Mutating a minibinder against prefoldin subunit alpha

The target was prefoldin subunit alpha from a Candidatus Diapherotrites archaeon: MVEKKVQLTGNQLIQMANQEKQKLAQINDQVARFQEFKTELLAAKDVLTEIEKNKKGDKILINLGAGVYMNMTIDETSKAISSLSGNVFKEKNSKELIKVLDNKIKNMNKTISKIAEDQQKAMARVNQLEQVLNAGRQHTQKQRAAQN

The starting minibinder was: SQNISAFPFRDLQGRLVIYPGSFLRIIEEIPNLSEEGKREVKRMYREGASLEELRAAVRRFLQ

This is the structural model for those sequences.
């Protein structure tokens, strides 16, 4: 049985580096989306927490942009409406919602940590392939200079 | 950096203000925030500071 030896050409190494960079870009996008969702969870928790410090009938301001603000009157401080799935909405106690948001944030942190490990591994693979490619370019340049 | 979708803030009179949307745009809207404060808070935001840190920084730079 003859063992086949696999050789990698300069073009094959470039293709591998490009494929790995594409994988890294996908992981970077995934991390960004999870970080974005985490920030939305934190913002919702912040709003619920601040509203609980108020009373029914209190006036608050909603910033509309362009230096325009609208007065709003708080109708409820201890309950909010949550979307369960698509078209389903349920009123829940504000403290219960904060606990749900905290759980989602905790789970998101675990997911982000796992993906961050994959991100570090992909970055290392890209760096290794780039180092090989840079060494090959320097070798080619030295060969051209020696011939001239 | 973070995408902050809402920023609840108490002004100097204790009134709750809800700032929905992009944080970098919101910073220009916050009353009494010094120009130095705007620059520092934007820097902190770009560096990934937490919502709690950003709120504390805004308060520190109110005039």
């Amino acid at each position: 049985m003859v063992e086949k030896k696999v050789q990698l050409t300069g073009n094959q190494l470039i293709q591998m580096a490009n494929q790995e960079k594409q994988k890294l870009a996908q992981i970077n996008d995934q991390v960004a989306r999870f970080q974005e969702f985490k920030t939305e969870l934190l913002a919702a928790k912040d709003v619920l927490t601040e509203i609980e410090k108020n009373k029914k009938g209190d006036k608050i301001l909603i910033n509309l942009g362009a230096g325009v603000y609208m007065n709003m009157t708080i109708d409820e401080t201890s309950k909010a409406i949550s979307s369960l799935s698509g078209n389903v909405f349920k009123e829940k106690n504000s403290k219960e919602l904060i606990k749900v948001l905290d759980n989602k944030i905790k789970n998101m942190n675990k997911t982000i940590s796992k993906i961050a490990e994959d991100q570090q591994k992909a970055m290392a693979r890209v760096n290794q392939l780039e180092q090989v490619l840079n060494a090959g370019r320097q070798h080619t340049q030295k060969q051209r200079a020696a011939q001239n | 950096s973070q995408n902050i979708s809402a920023f609840p803030f108490r002004d100097l009179q204790g009134r709750l203000v809800i700032y929905p949307g992009s944080f970098l745009r919101i910073i220009e809207e916050i009353p009494n925030l010094s120009e130095e404060g705007k620059r520092e808070v934007k820097r902190m935001y770009r560096e990934g500071a937490s919502l709690e840190e950003l709120r504390a920084a805004v308060r520190r730079f109110l005039q």

All structures and effects on binding here came from computational prediction, not from laboratory measurement.

The first candidate carried p.Pro20Thr, in the loop after the binder's second strand, where the proline rested against target Asn63. For this mutation, predicted binding was higher, and the candidate became the reference, the design on which further mutations were made. Thr20 only grazed Asn63, and binder Leu16 lost contact with target Ile51, so the contacts did not explain the gain. Replacing proline frees a backbone NH and relaxes the chain, which may have suited the end of this strand.

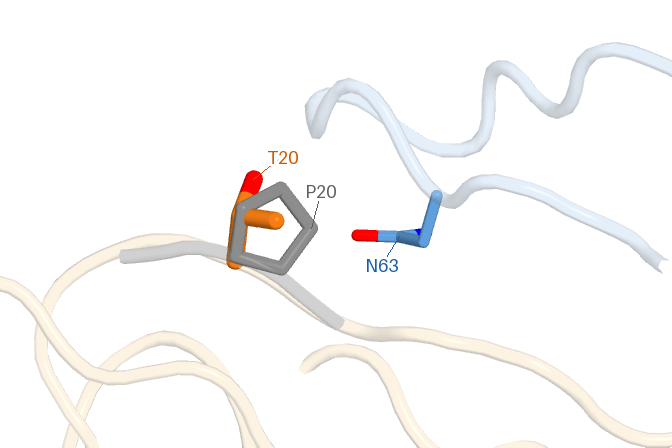
The p.Pro20Thr site by target Asn63, with the old side chain gray, the new one orange and target residues blue. These views use one predicted model apiece and draw its polar contacts as dashes; the text counts only contacts that most of the models share.

Next came p.Ile4His/p.Arg15Pro. Binder Ile4, in a loop, had brushed target Glu40, and Arg15, on the second strand, had leaned on target Leu61. With both changes the binder was expected to bind about as strongly, and the reference stayed. His4 and Pro15 kept those contacts, although binder Arg10 and Leu16 lost their hold on target Glu50, and binder Glu52 came near the like charges of target Asp46 and Glu50. Arginine seemed dispensable at position 15.

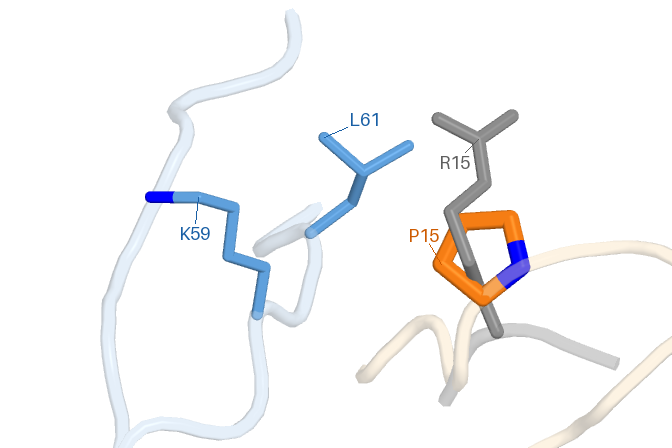
The p.Arg15Pro site with target Lys59 and Leu61.

In p.Pro8Met/p.Leu16Met, both strands changed. Binder Pro8 had sat against Asp46, Val47 and Glu50 of a target helix, while Leu16 touched target Glu50 and Ile60 and paired its backbone with target Leu61. The modelled outcome was a loss of binding. Met8 traded Asp46 for target Ile51, Met16 lost Glu50, and binder Arg10 lost its bonds to target Glu50 and Asn54. The long, flexible methionines may have disturbed the fit around Arg10, though neither could be blamed alone.

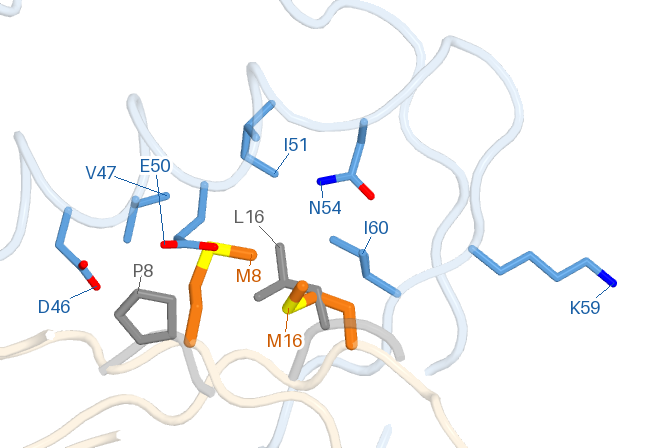
The p.Pro8Met/p.Leu16Met sites with target Asp46, Val47, Glu50, Ile51 and Ile60.

The mutation p.Leu16Val shortened the binder side chain that spanned Glu50 on the target's helix and Ile60 on its strand. Here predicted binding was lower. Val16 retained Ile60 and the backbone pairing with target Leu61 but no longer reached Glu50. Leucine's length and branched tip probably fitted the space between helix and strand better.

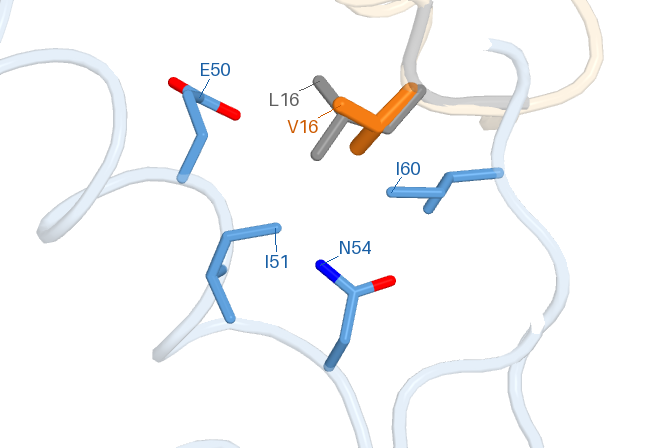
The p.Leu16Val site with target Glu50, Ile51, Asn54 and Ile60.

The candidate p.Arg15Gln/p.Leu51Tyr replaced the arginine lying on target Leu61 and a leucine of the binder's third helix that touched target Leu42, Ala43 and Asp46. So edited, the binder was predicted to bind more strongly, and it became the reference. Gln15 kept Leu61 and hydrogen bonded to the backbone of target Lys59. Tyr51 kept the leucine's partners, reached target Thr39 and hydrogen bonded to Asp46. These additions apparently outweighed the contacts lost by binder Asn3 with target Glu36 and by binder Glu29 with target Gly65 and Ala66, but each mutation's share was unknown.

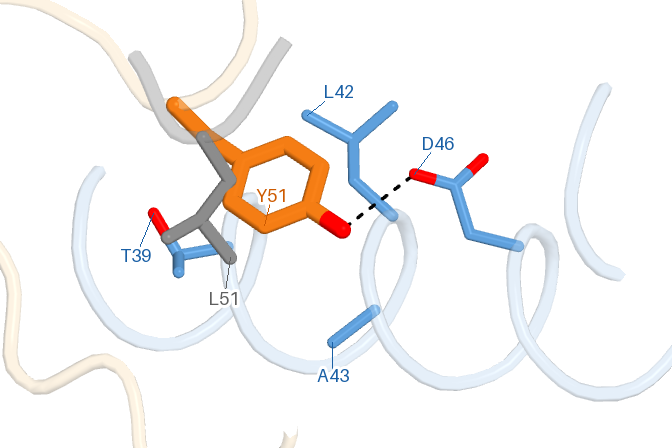
The p.Leu51Tyr site with target Thr39, Leu42, Ala43 and Asp46, the old binder superposed on the new pose.

With p.Arg10His, the change fell on a first-strand arginine that formed a salt bridge with target Glu50 and hydrogen bonded to that residue's backbone and to target Asn54. The computed result was a loss of binding. His10 made only a hydrogen bond to Glu50, while binder Asn3 regained target Glu36. Histidine is shorter and mostly neutral, so it probably could not replace arginine's reach and charge beside an acidic residue.

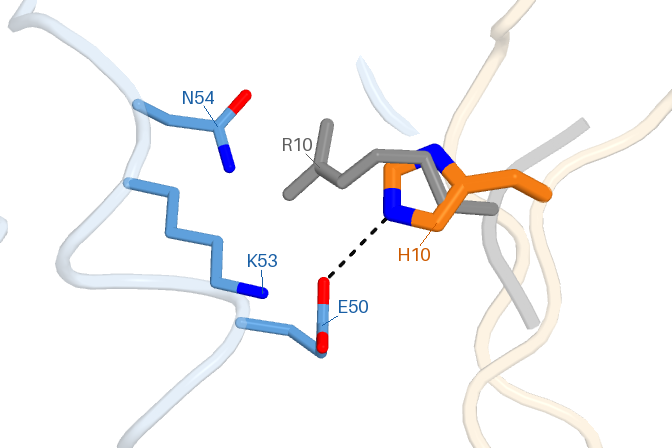
The p.Arg10His site with target Glu50, Lys53 and Asn54.

On the second strand, p.Val17Thr altered a valine nestled against target Leu61 and Tyr69. For this candidate, modelled binding was lower. Thr17 touched the same residues, and binder Tyr19 even gained contact with Tyr69, so no lost contact accounted for the drop. Threonine has nearly valine's shape, and the likely cost was placing a hydroxyl against a largely nonpolar patch.

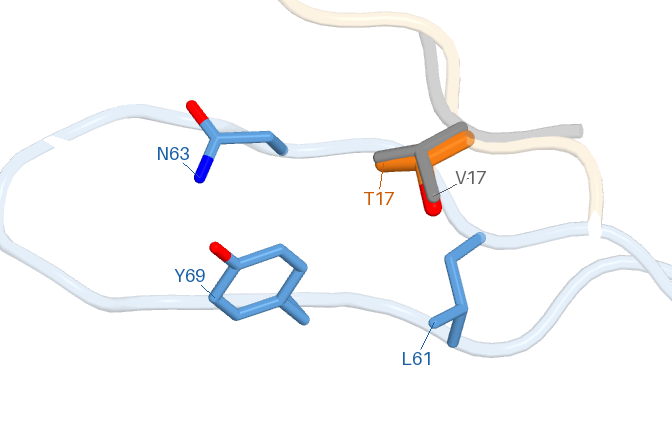
The p.Val17Thr site with target Leu61, Asn63 and Tyr69.

In the third helix, p.Arg55Lys replaced an arginine that formed a salt bridge with target Asp46. The edited binder was expected to bind about as strongly, leaving the reference unchanged. Lys55 kept the bridge and lay against Asp46, while binder Gln15 slipped off target Leu61. Either positive side chain seemed adequate here.

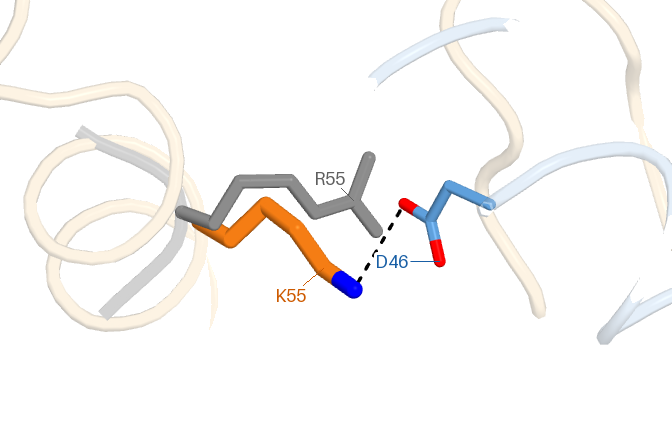
The p.Arg55Lys site with target Asp46.

The pair p.Pro8Glu/p.Leu16Ile changed the proline facing target Asp46, Val47 and Glu50 and the leucine that, in this reference, touched target Glu50, Ile51 and Ile60. The predicted outcome was a large loss of binding. The complex could not be modelled reliably, so there were no new contacts to interpret. Glutamate may have been repelled by the target's acidic side chains, and isoleucine, branched near the backbone like valine, may have fitted poorly.

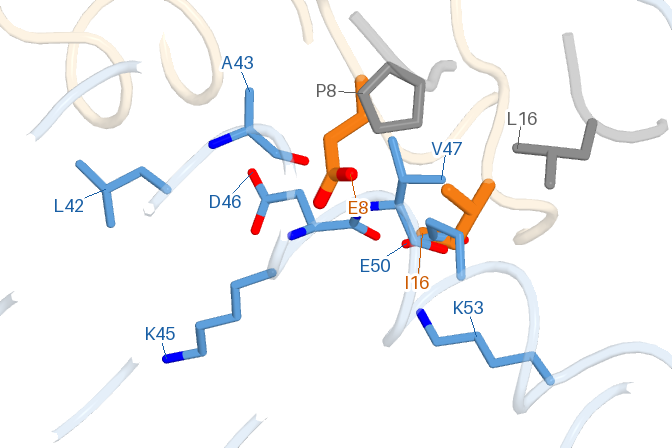
The p.Pro8Glu/p.Leu16Ile variant placed on the earlier pose, with target residues including Asp46, Val47 and Glu50.

Then came p.Thr20Pro/p.Tyr51Lys. By now binder Thr20 hydrogen bonded to the backbone of target Asn63 through both its own backbone and its side chain, and binder Tyr51 covered target Thr39, Leu42, Ala43 and Asp46. For this pair, computed binding was far lower. Pro20 merely rested on Asn63, and Lys51 offered only a salbridge to Asp46. Proline has no hydrogen bond donor and lysine lacks a broad ring, so either could have contributed.

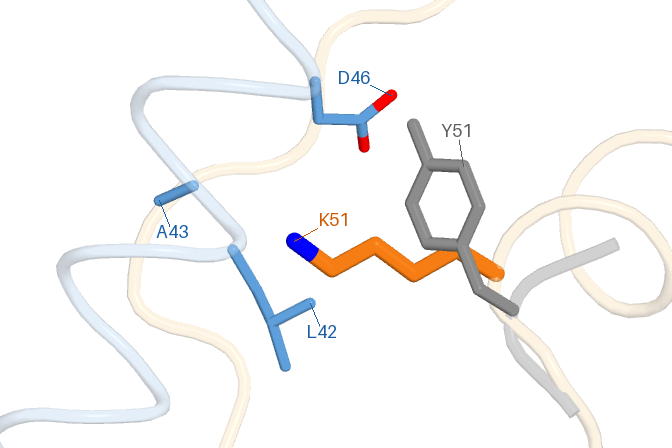
The p.Tyr51Lys site with target Leu42, Ala43 and Asp46, the old binder superposed on the new pose.

The candidate p.Gln2Ala/p.Glu29Met changed a loop glutamine that skimmed target Thr39 and a first-helix glutamate that hydrogen bonded to target Asn63 and Tyr69. With these mutations the binder was predicted to bind less strongly. Ala2 settled against Thr39 and Met29 against Asn63, but the glutamate's hydrogen bonds disappeared, as did the backbone pairing of binder Thr20 with Asn63. Those polar losses probably outweighed new contacts from binder Tyr19 to target Tyr69 and binder Arg55 to target Glu50, although the mutations were not tried separately.

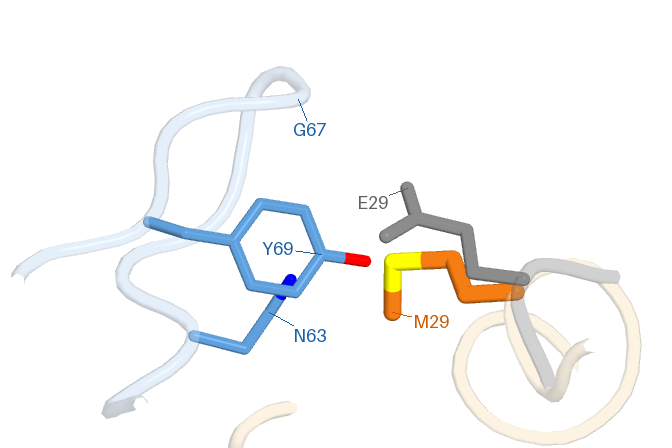
The p.Glu29Met site with target Asn63, Gly67 and Tyr69.

The mutation p.Glu52Gln removed the charge from a third-helix residue lying against target Leu42. The modelled outcome was no real change in binding, and the reference kept glutamate. Gln52 touched Leu42 too, suggesting that this contact depended on the carbon stem the two residues share.

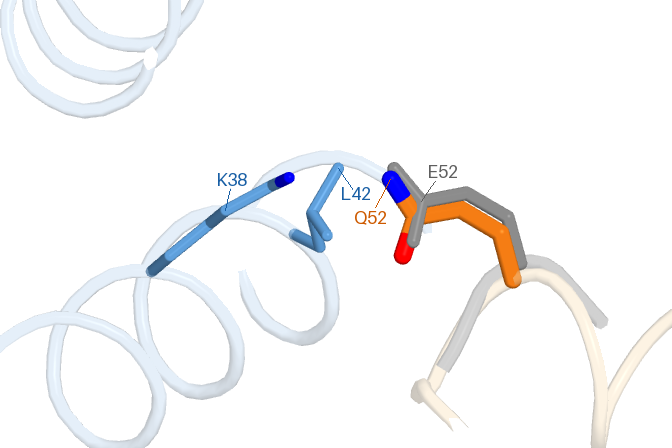
The p.Glu52Gln site with target Lys38 and Leu42.

In the binder's first helix, p.Ile26Thr replaced a residue with no lasting contact with the target. Predicted binding was higher, and this candidate became the reference. Thr26 also stayed clear of the target. Elsewhere, binder Tyr19 gained contact with target Tyr69, and binder Arg55 lost its salbridge to target Asp46. A small adjustment within the binder was possible, but the contacts gave no clear explanation.

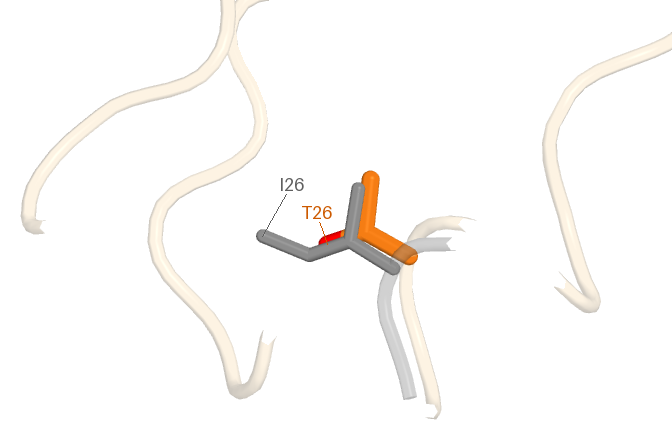
The p.Ile26Thr site, with no target residue near enough to be drawn.

Next was p.Gln2Arg/p.Thr20His. In the new reference, binder Gln2 touched and hydrogen bonded to target Thr39, and binder Thr20 still held the backbone of target Asn63. Edited this way, the binder was expected to bind far less strongly. Arg2 made no consistent contact, and His20 kept the backbone pairing but lacked the side-chain hydrogen bond, while binder Arg55 regained its bridge to target Asp46. The larger residues probably could not place their polar groups as well, though the cost could not be assigned to either one.

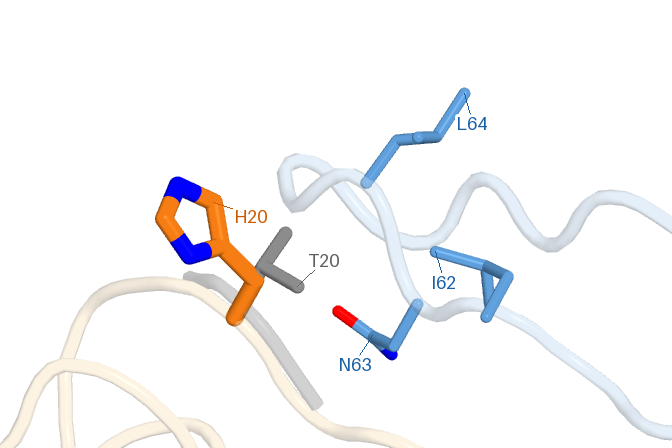
The p.Thr20His site with target Ile62, Asn63 and Leu64.

With p.Gln15Trp, an aromatic ring replaced the second-strand amide that hydrogen bonded to the backbone of target Lys59. The computed outcome was a large loss of binding. Trp15 lay against Lys59 without that bond. Binder Gln2 also left target Thr39 and binder Tyr19 left target Tyr69, although the bridge from binder Arg55 to target Asp46 returned. Since arginine and proline had been tolerated without the Lys59 bond, tryptophan's bulk may have shifted the wider interface.

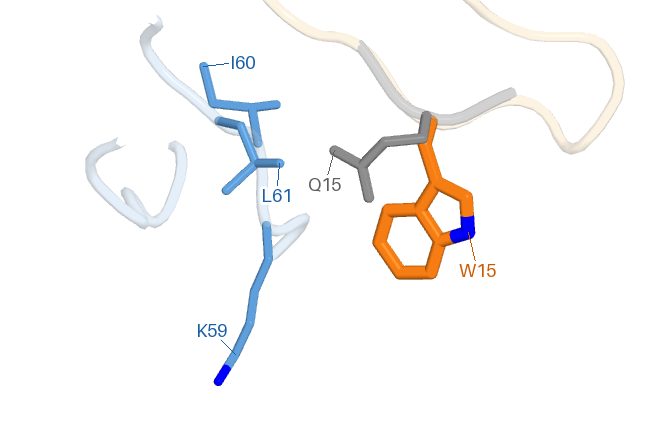
The p.Gln15Trp site with target Lys59, Ile60 and Leu61.

The mutation p.Tyr51Phe removed only the hydroxyl from the binder ring that covered target Thr39, Leu42, Ala43 and Asp46 and hydrogen bonded to Asp46. For this change, predicted binding was far lower. Phe51 touched just Ala43 and Asp46, with no hydrogen bond. Binder Gln2 lost its bond to Thr39, and binder Tyr19 and Glu29 lost target Tyr69, while Glu29 picked up the backbone of target Ala66 and binder Arg55 bridged to Asp46. The hydroxyl likely anchored the ring in a position that supported the surrounding contacts.

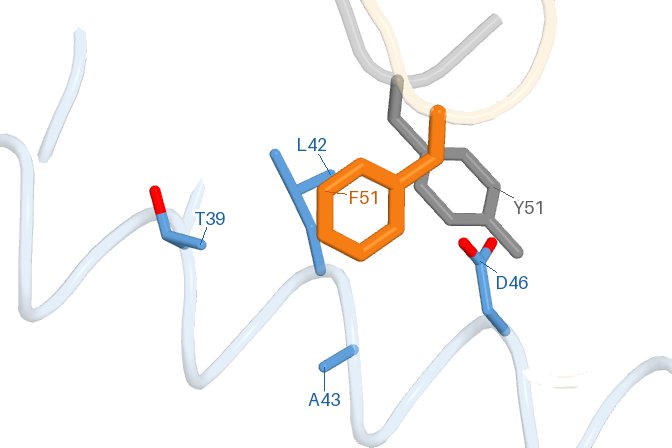
The p.Tyr51Phe site with target Thr39, Leu42, Ala43 and Asp46, the old binder superposed on the new pose.

The candidate p.Pro8Asn/p.Thr20Pro altered the proline seated on target Asp46, Val47 and Glu50 and the threonine bonded to target Asn63. With both mutations the binder was predicted to bind far less strongly. No dependable arrangement of the complex emerged. Plausibly, asparagine gave up a compact nonpolar contact while proline removed the hydrogen bond donors at position 20, but their effects could not be separated.

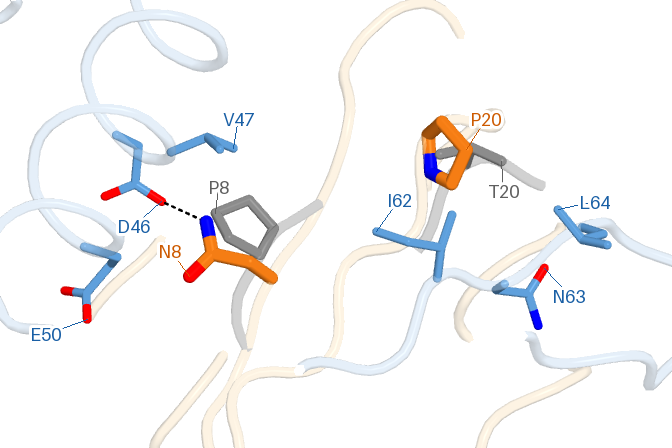
The p.Pro8Asn/p.Thr20Pro sites with target Asp46, Val47, Glu50, Ile62, Asn63 and Leu64.

In p.Arg10His/p.Glu52Ala, the old arginine had held target Glu50 and Asn54, and the old glutamate had touched target Leu42 and, in this reference, formed a salt bridge with target Lys38. The modelled outcome was a large loss of binding. His10 hydrogen bonded to Glu50 and Asn54 and touched target Lys53 but formed no salt bridge, and Ala52 made no lasting contact. Binder Gln2 and Leu16 also lost target Thr39 and Glu50, respectively. Histidine alone had already hurt an earlier reference, and losing the Lys38 charge pair may have compounded that.

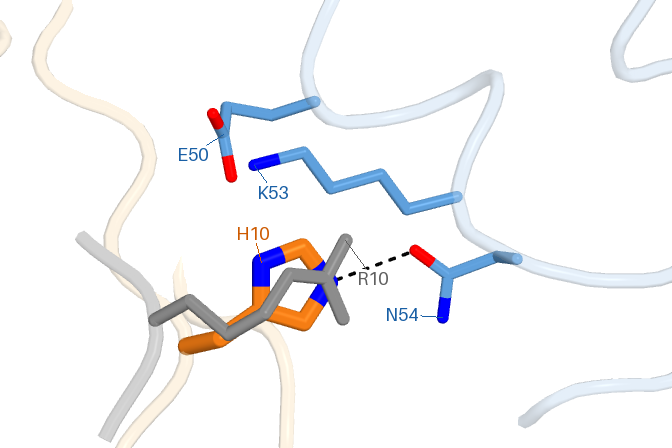
The p.Arg10His site with target Glu50, Lys53 and Asn54.

The best design overall carried p.Arg15Gln/p.Pro20Thr/p.Ile26Thr/p.Leu51Tyr. It was predicted to bind far better than the starting binder, with a confidently modelled interface.

Its sequence was: SQNISAFPFRDLQGQLVIYTGSFLRTIEEIPNLSEEGKREVKRMYREGASYEELRAAVRRFLQ

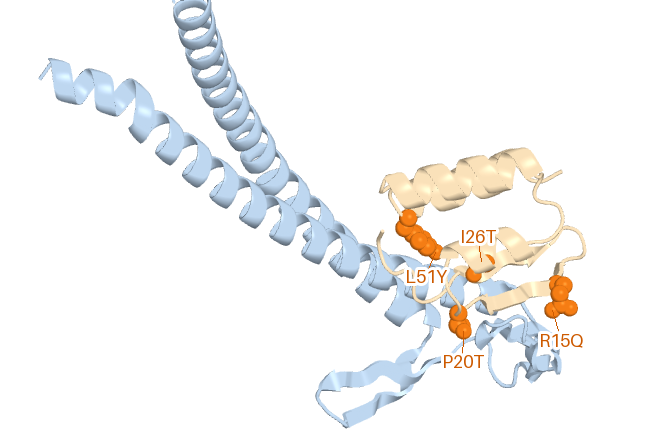
The whole final complex, with the target pale blue, the binder pale orange and side chains that differ from the start as orange spheres.

The predictions favored a binder that paired its backbone with the target's strand, through binder Leu16, Ile18 and Thr20 against target Leu61 and Asn63, while also gripping the neighboring target helix. Along the binder's strand they preferred leucine at 16 to span target Glu50 and Ile60, nonpolar valine at 17 against target Leu61 and Tyr69, and modest hydrogen bonding side chains at the ends, glutamine at 15 and threonine at 20. Against the helix they favored arginine at 10 for target Glu50 and Asn54, and tyrosine at 51 with its hydroxyl on target Asp46. Compact Pro8 and polar Gln2 and Glu29 in the binder also looked useful, though only paired mutations tested them. Threonine at 26 helped without touching the target, and conservative swaps at 52 and 55 made little difference.

The predictions disfavored histidine at binder position 10, tryptophan at 15, a shorter side chain at 16, a hydroxyl at 17 and phenylalanine at 51. They also argued against proline at 20 and, less directly, an acidic residue at 8 facing the target's acidic helix.